# Fitting a nanobody to the surface of DsrC

How does a binder grip a surface where greasy and charged side chains lie side by side? Covering hydrocarbon is usually favorable, but a polar group that loses its water needs a new partner. A largely helical site on the sulfur relay protein DsrC, from Bacteroidota, poses this problem for a nanobody. All structures and binding effects here are predictions rather than measurements, and they may be mistaken.

Target sequence: MEKIIAGKIINMTEDGYLIKSSEWTIDVARELAHEEGLLLLPEHFRVIEFLRHLHTSNQNITLRQISKSNVADIKTLYELFPGAPLKKAARIAGIPKPTSCV

Starting nanobody: QVQLVESGGGLVQPGGSLRLSCAASGSISSFSSVGWYRQAPGEQRESVASMFSNGGTLYADSVKGRFTISRDNAKNTVALQMNSLKPEDTAVYYCHARYLTVYSLTEYWGQGTQVTVSS

Folding the sequences together gives this model.
């Protein structure tokens, strides 16, 4: 589906994920975060950057992988992205929906 | 504008070690991430090791336990210590820095240094 984000027409999945990760910008991230009720801080961007690195490296995106990297611990991830931290963080990072339940 | 210059590449035997260094013309402490990528002939460029602003790290699975990324803020350098080198580590290694904030995204790349692991 098409959605206007940051003044651009962006193609999204029905679940609200970017179809093309190359269309991601900082402004897109802020608007998606706003829809989730979040104001992005440097700590959020550290997680976002890590997730985008994992995606471009074709590595699986899991809470364990984030925790082992020392980018953020699990408690911090739930504080930064309450509820479904991996799904919210991946959506805001402009990468595909994770297969994980969280 | 930031410039990144790599050094330390070369030819080494399997099992050997090399230390790559990347000198930055600006303060490395301001980057959201710094790190190393590599590209073998016919392959896509891949992340090897990254260090994030809080000191967190990410290593490619193929180099974990053998490679160590470090930084020296006083010298504005990023280093990659490469131990137990294997022929599959042969590639051009690129220094990379990213400045990602709530307002902007800028990336910087070095020109690359060749690492060849061969007997």
């Amino acid at each position: 589906m098409e959605k206007i984000i940051a003044g651009k027409i962006i193609n999204m999945t029905e679940d609200g994920y970017l179809i093309k990760s190359s269309e991601w910008t900082i402004d897109v991230a802020r608007e998606l975060a706003h829809e989730e009720g979040l104001l992005l801080l440097p700590e959020h961007f550290r997680v976002i950057e890590f997730l985008r690195h994992l995606h471009t490296s074709n590595q699986n995106i899991t809470l364990r992988q984030i925790s082992k990297s020392n980018v953020a611990d699990i408690k911090t991830l739930y504080e930064l992205f309450p509820g479904a931290p991996l799904k919210k963080a991946a959506r805001i990072a402009g990468i595909p929906k994770p297969t994980s339940c969280v | 504008q930031v410039q990144l210059v790599e050094s330390g590449g070369g030819l080494v035997q399997p099992g050997g070690s090399l230390r790559l260094s990347c000198a930055a013309s600006g303060s490395i402490s301001s980057f959201s991430s710094v790190g190393w990528y590599r590209q073998a002939p016919g392959e896509q460029r891949e992340s090897v090791a990254s260090m994030f602003s809080n000191g967190g790290t990410l290593y490619a699975d193929s180099v974990k336990g053998r490679f160590t990324i470090s930084r020296d803020n006083a010298k504005n350098t990023v280093a990659l210590q490469m131990n137990s080198l294997k022929p599959e580590d042969t590639a051009v290694y690129y220094c990379h820095a990213r400045y990602l904030t709530v307002y902007s995204l800028t990336e910087y790349w070095g020109q690359g240094t060749q690492v060849t692991v061969s007997s």

Numbering runs sequentially along each chain, without an antibody scheme. The starting nanobody has no reliably predicted placement on DsrC. Each step edits the working design, meaning the best so far, in its binding loops (CDR1, CDR2 and CDR3), and only a superior variant replaces it.

## Step 1: L58Y and V102L

What follows from tyrosine at 58 in CDR2 and leucine at 102 in CDR3?

The variant is far superior by the score and becomes the working design. It now has a credible pose, with binder Y58 lying against target F50, H53 and L54 and hydrogen bonding to S57 and Q59. The backbone of binder L102 bonds to target R30. A ring with a polar tip plausibly suits the mixed patch, though the two edits cannot be credited separately.

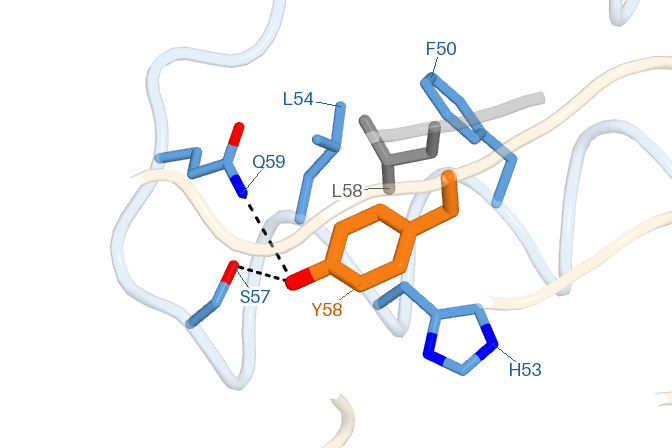
L58Y, with the old side chain gray, the new one orange, and target F50, H53, L54, S57 and Q59 blue. The close-ups each come from a single predicted structure, whose polar contacts are dashed; only those that persist from model to model count as bonds in the text.

## Step 2: N54Y and L100F

How do aromatic rings fare at 54 in CDR2 and 100 in CDR3?

By the score, this pair is inferior. Binder Y54 still touches target R46 but lacks asparagine's hydrogen bonds to the backbone of target N70 and V71. Binder F100 extends beyond target I26 and F45 to W24, I48 and E49. The lost bonds may outweigh that wider contact.

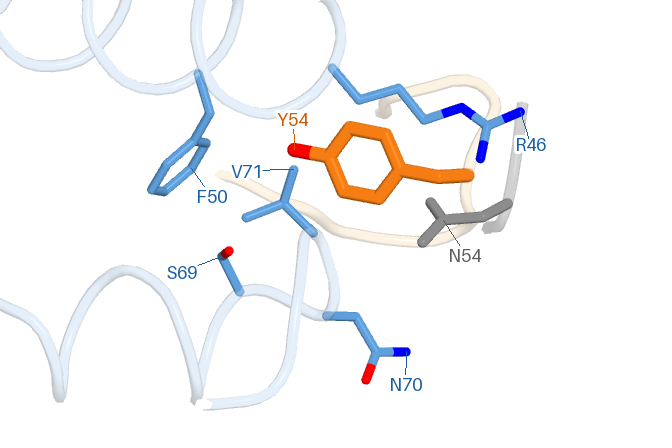
N54Y beside target R46, N70 and V71.

## Step 3: G56N and Y58T

What happens when CDR2 takes two small polar side chains?

The result is far inferior by the score, with no dependable pose. Binder G56 only grazes target S69, N70 and V71, where asparagine might crowd the loop. Threonine at 58 removes the ring that covers target F50, H53 and L54. Either edit could be responsible.

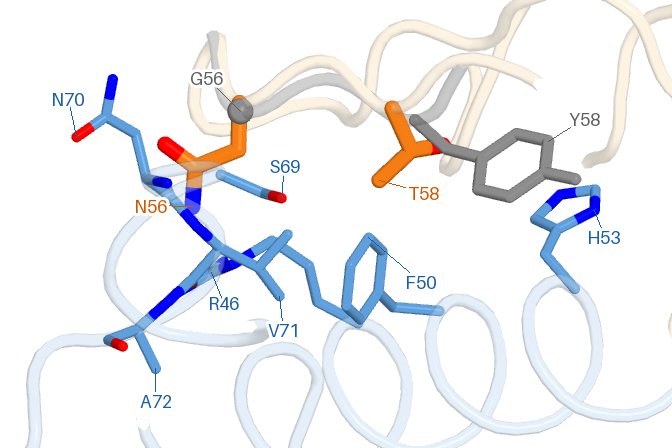
Y58T and G56N, overlaid on the earlier pose, near target F50, H53, S69, N70 and V71.

## Step 4: S33D and F52M

What comes of aspartate in CDR1 and methionine in CDR2?

This variant is far inferior by the score and cannot be placed reliably. Binder S33 hydrogen bonds to target E49, so aspartate would probably bring like charges together. Methionine also gives up the flat face that binder F52 presents to target R46, E49, F50 and V71.

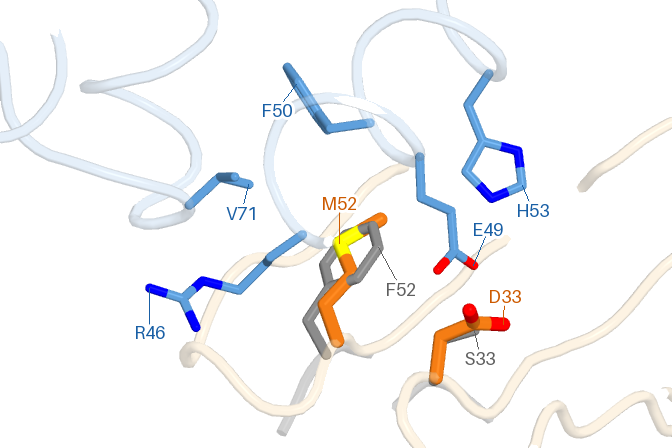
F52M and S33D on the earlier pose, with target R46, E49, F50 and V71.

## Step 5: L102P, S104L and L105Y

How does the design respond to three neighboring CDR3 edits?

It is superior by the score, and all three carry forward. Binder P102 keeps the backbone bond to target R30 and adds packing against R30, L40 and F45. Proline may also stiffen the loop. Binder Y105 rests on target I26, which leucine only brushed, while position 104 stays marginal. Each edit's share is unknown.

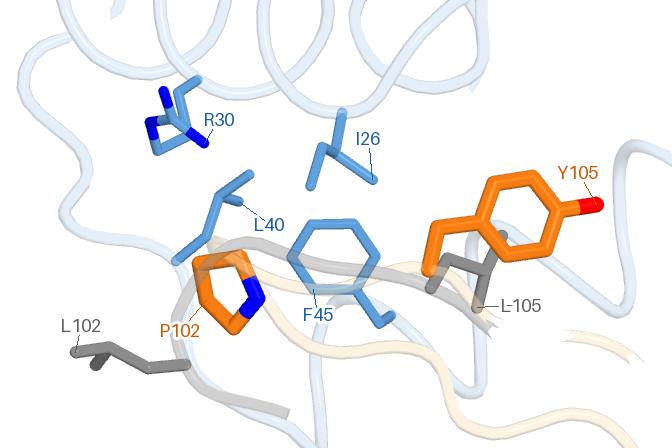
L102P and L105Y, with the old binder laid onto the new pose, near target I26, R30, L40 and F45.

## Step 6: Y58L, P102E and Y103R

What if leucine returns to 58 while CDR3 takes two charges?

The combination is far inferior by the score, and its placement becomes uncertain. Leucine cannot make the hydrogen bonds of binder Y58. Binder P102 and Y103 both lean on target R30, and although glutamate might pair with that arginine, the new R103 could repel it.

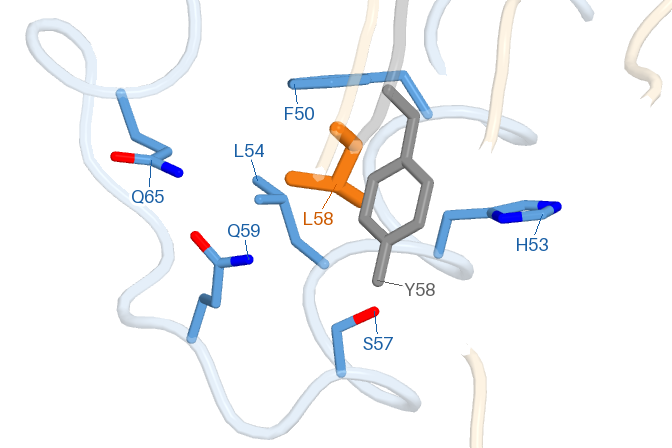
Y58L among target F50, H53, L54, S57 and Q59.

## Step 7: S53L and R98K

Where do leucine in CDR2 and an exchange of positive residues in CDR3 lead?

They give a design far inferior by the score. Binder K98 retains the salt bridge to target E49, and position 53 loses only a glancing touch on target R46. These contacts explain little. Elsewhere, binder F52 leaves target R46, and binder Y58 loses target F50 and its bond to S57, suggesting a shift in CDR2.

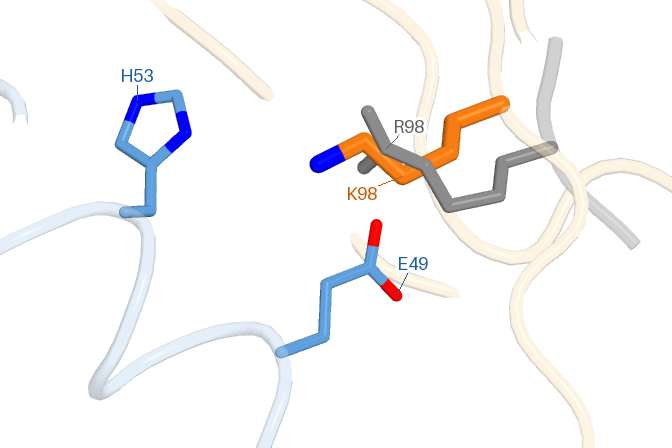
R98K beside target E49 and H53.

## Step 8: Y58F and T101N

What is the effect of removing the hydroxyl at 58 and placing asparagine in CDR3?

The variant is about level by the score, so the working design stays. Binder F58 loses the hydrogen bonds to target S57 and Q59 but still covers F50, H53 and L54. Binder 101 remains at the fringe of target I26 and F45. The ring at 58 appears to matter more than its hydroxyl.

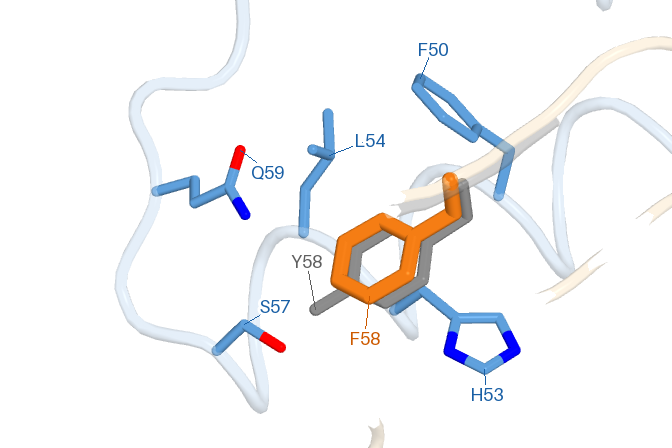
Y58F with target F50, H53, L54, S57 and Q59.

## Step 9: S50L and Y58F

How does the same phenylalanine fare alongside leucine at 50 in CDR2?

The score is essentially unchanged, and neither edit is kept. Binder L50 trades serine's hydrogen bond to target H53 for packing, and binder Y37 also meets that histidine. Histidine offers both polar atoms and a flat face, which may make the trade even.

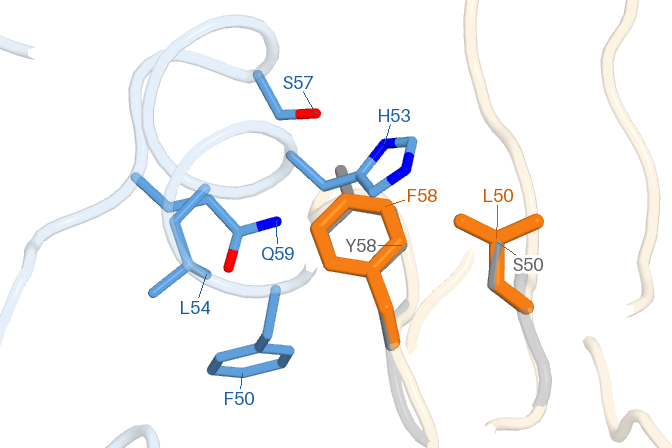
Y58F and S50L near target F50, H53 and L54.

## Step 10: N54F and Y59Q

What do phenylalanine and glutamine do at these CDR2 positions?

Together they are inferior by the score. Binder F54 touches target N70 and V71, but its ring cannot hydrogen bond to their backbone. The backbone bonds from binder 59 to target Q59 and from binder T57 to target S69 also disappear, so CDR2 seems less well anchored.

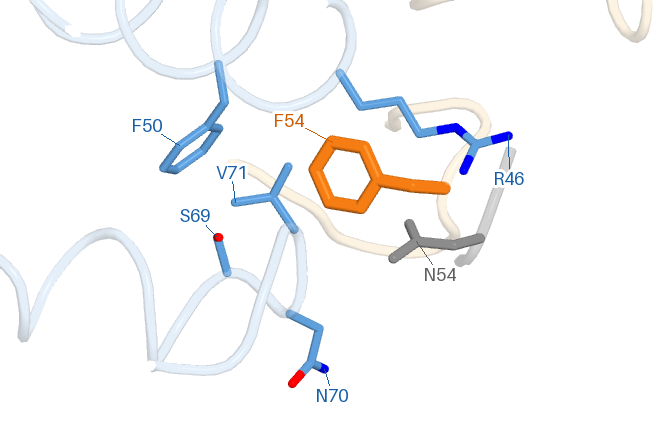
N54F against target R46, S69, N70 and V71.

## Step 11: G56A and Y58I

What results from two aliphatic side chains in CDR2?

The design is far inferior by the score and has no trustworthy pose. Isoleucine is hydrophobic but lacks the broad ring that binder Y58 lays on target F50 and H53. Alanine may also crowd the target loop around N70, so the cause remains ambiguous.

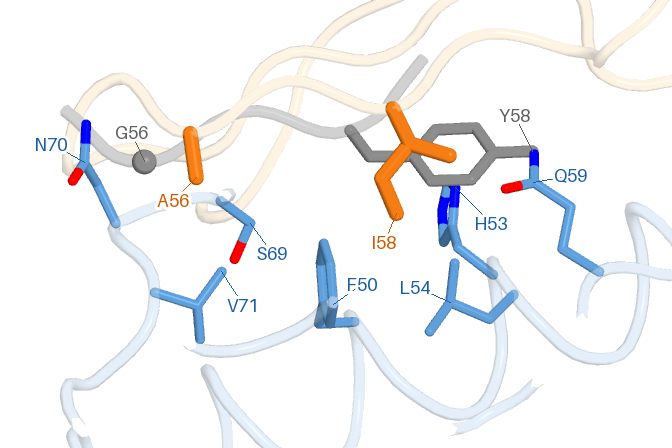
Y58I and G56A near target F50, H53, L54 and N70.

## Step 12: S50N and Y103S

How do asparagine in CDR2 and serine in CDR3 compare with the residues they replace?

The pair proves inferior by the score. Binder N50 preserves the hydrogen bond to target H53. Binder S103, however, scarcely reaches target R30, and binder P102 loses target L40. Thinner CDR3 packing is the likelier explanation, since an aromatic ring can pair well with arginine.

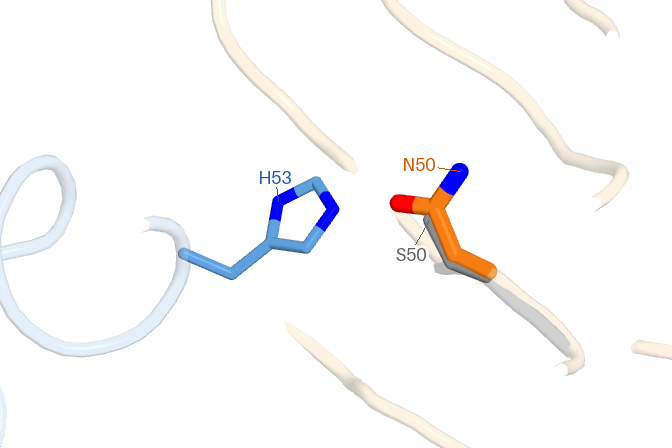
S50N beside target H53.

## Step 13: S33H, L100Y and T101I

What happens with larger side chains in CDR1 and CDR3?

By the score, the variant is far inferior. Binder 33 switches its hydrogen bond from target E49 to H53, while binder Y100 bonds to E49 and the I101 backbone bonds to target R30. Meanwhile, binder P102 loses packing on target R30 and L40, and binder Y58 loses its bond to target Q59. The added bulk may disturb the existing fit.

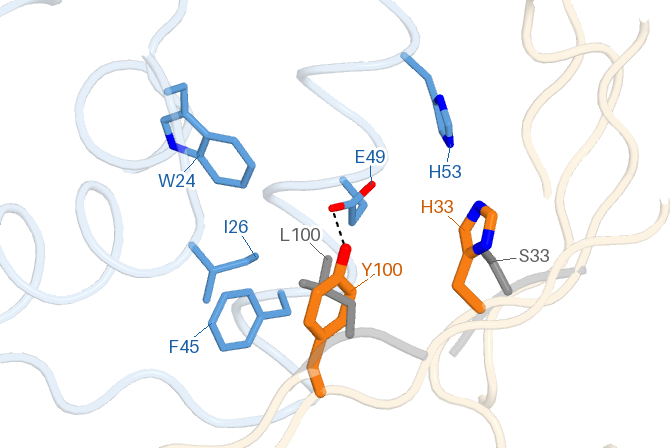
L100Y and S33H with target I26, F45, E49 and H53.

## Step 14: F52Q and Y103D

What if polar residues replace a ring in each of CDR2 and CDR3?

The outcome is far inferior by the score, without a convincing pose. Glutamine removes the binder's aromatic cover over target R46, E49, F50 and V71. Aspartate might attract target R30, but it sacrifices the packing of binder Y103 there.

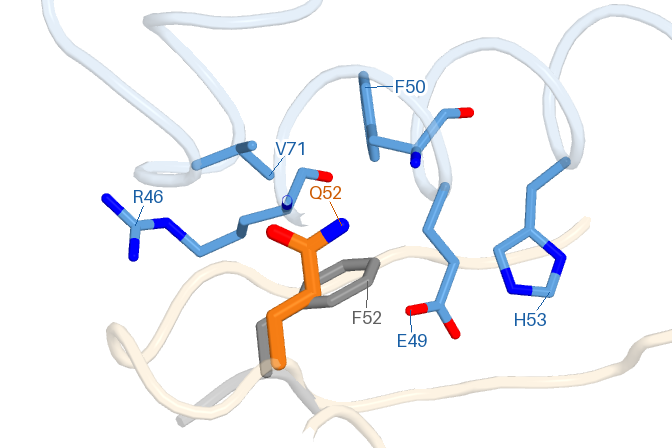
F52Q, overlaid on the earlier pose, amid target R46, E49, F50 and V71.

## Step 15: F52R and R98L

How does the design fare with arginine added to CDR2 and removed from CDR3?

It is far inferior by the score, and no clear placement emerges. Binder R52 would put a positive charge near target R46, while binder L98 cannot form the salt bridge to target E49. Both are plausible costs.

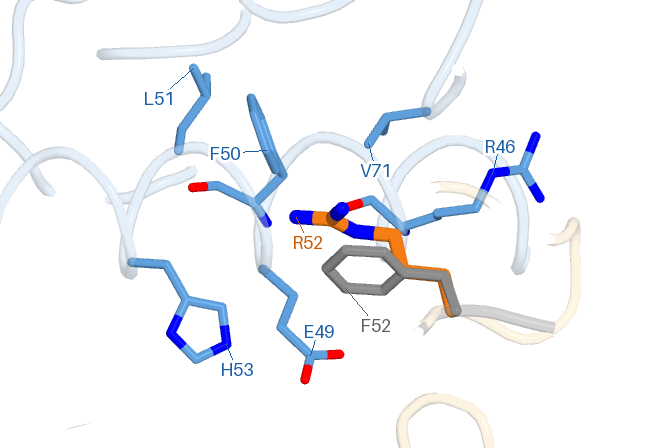
F52R on the earlier pose, near target R46, E49, F50 and V71.

## Step 16: L100I and Y105D

What do isoleucine and aspartate bring to CDR3?

This pair is superior by the score and joins the working design. Binder L100 touches only target F45 at this stage, whereas I100 reaches W24, I26, F45 and E49. Binder D105 still contacts target I26, and binder R98 keeps its salt bridge to target E49 despite losing packing there. Isoleucine's branching may fit the hydrophobic patch better, though its effect is not isolated.

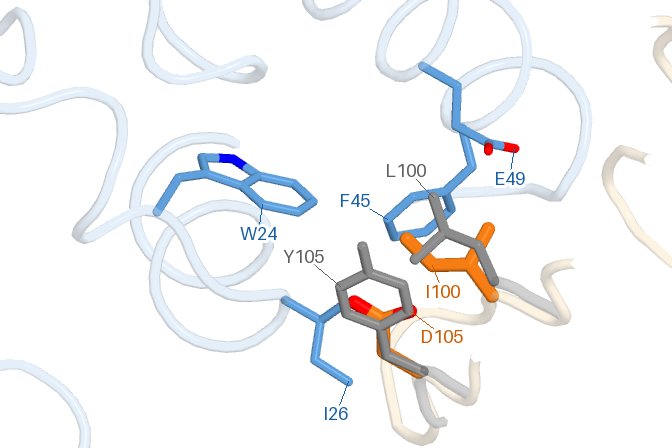
L100I and Y105D beside target W24, I26, F45 and E49.

## Step 17: N54V and R98N

What follows from valine in CDR2 and asparagine in CDR3?

The variant is far inferior by the score, and its pose is unresolved. Valine's side chain cannot bond to the backbone of target N70 and V71, and neutral asparagine cannot form a salt bridge with target E49. Two likely polar anchors go at once.

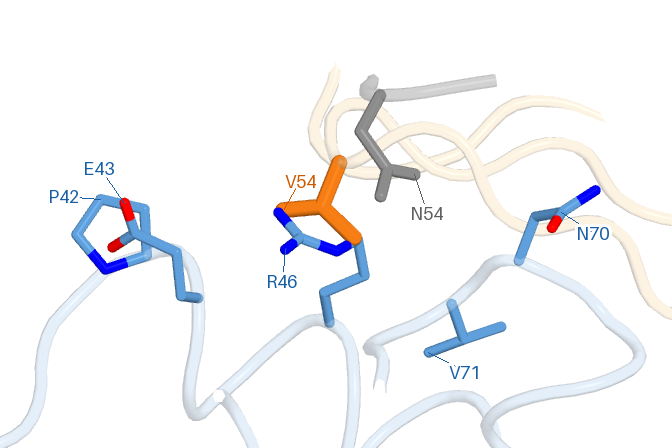
N54V, laid onto the earlier pose, near target R46, N70 and V71.

## Step 18: N54E and Y59H

How do glutamate and histidine fare in CDR2?

They are far inferior by the score. Binder H59 keeps the backbone bond to target Q59. Binder E54 touches target R46 without forming a salt bridge and loses the bonds to N70 and V71. This points toward position 54, where charged glutamate cannot donate hydrogen bonds as asparagine does.

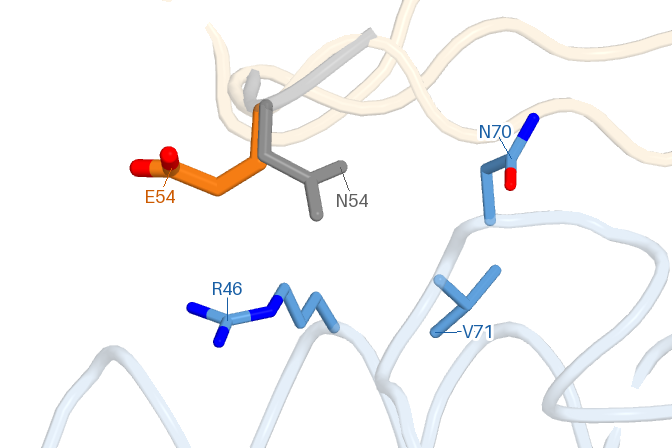
N54E with target R46, N70 and V71.

## The resulting design

The best design comes from step 16 and is far superior to the start by the score, with a confidently predicted interface. It carries L58Y, L100I, V102P, S104L and L105D.

Final sequence: QVQLVESGGGLVQPGGSLRLSCAASGSISSFSSVGWYRQAPGEQRESVASMFSNGGTYYADSVKGRFTISRDNAKNTVALQMNSLKPEDTAVYYCHARYITPYLDTEYWGQGTQVTVSS

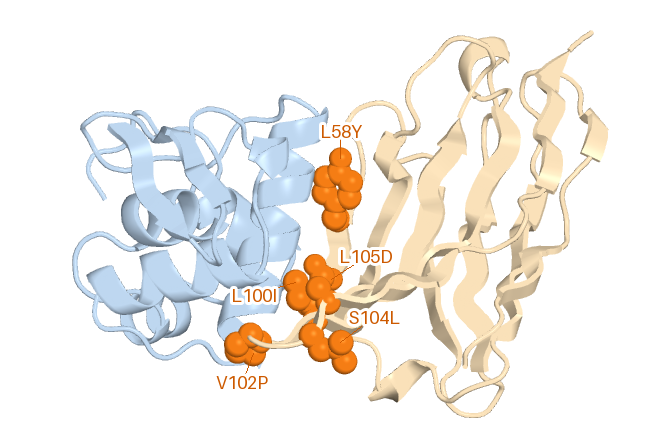
The whole complex, with the target pale blue, the binder pale orange, and side chains that differ from the start as orange spheres.

## What DsrC wants from a binder

In CDR2, the predictions favor aromatic rings at binder 52 and 58, both meeting target F50. Tyrosine and phenylalanine appear comparable at 58. They also favor asparagine at binder 54, bonded to the backbone of target N70 and V71, and keeping glycine at 56. Binder 50 seems more tolerant, meeting target H53 through either a hydrogen bond or packing.

Target E49 is best served in these models by binder S33 and R98. Along CDR3, the favored combination has I100 on the target's W24, I26 and F45 patch, P102 and Y103 against target R30, and D105 beside target I26.

The predictions disfavor variants that remove the rings at 52, 58 or 103, replace N54 or R98, or bring like charges near target E49 or R46. Because the edits come in groups, these preferences are inferences. Extra bulk looks unpromising wherever its new contacts come at the expense of established packing and backbone hydrogen bonds.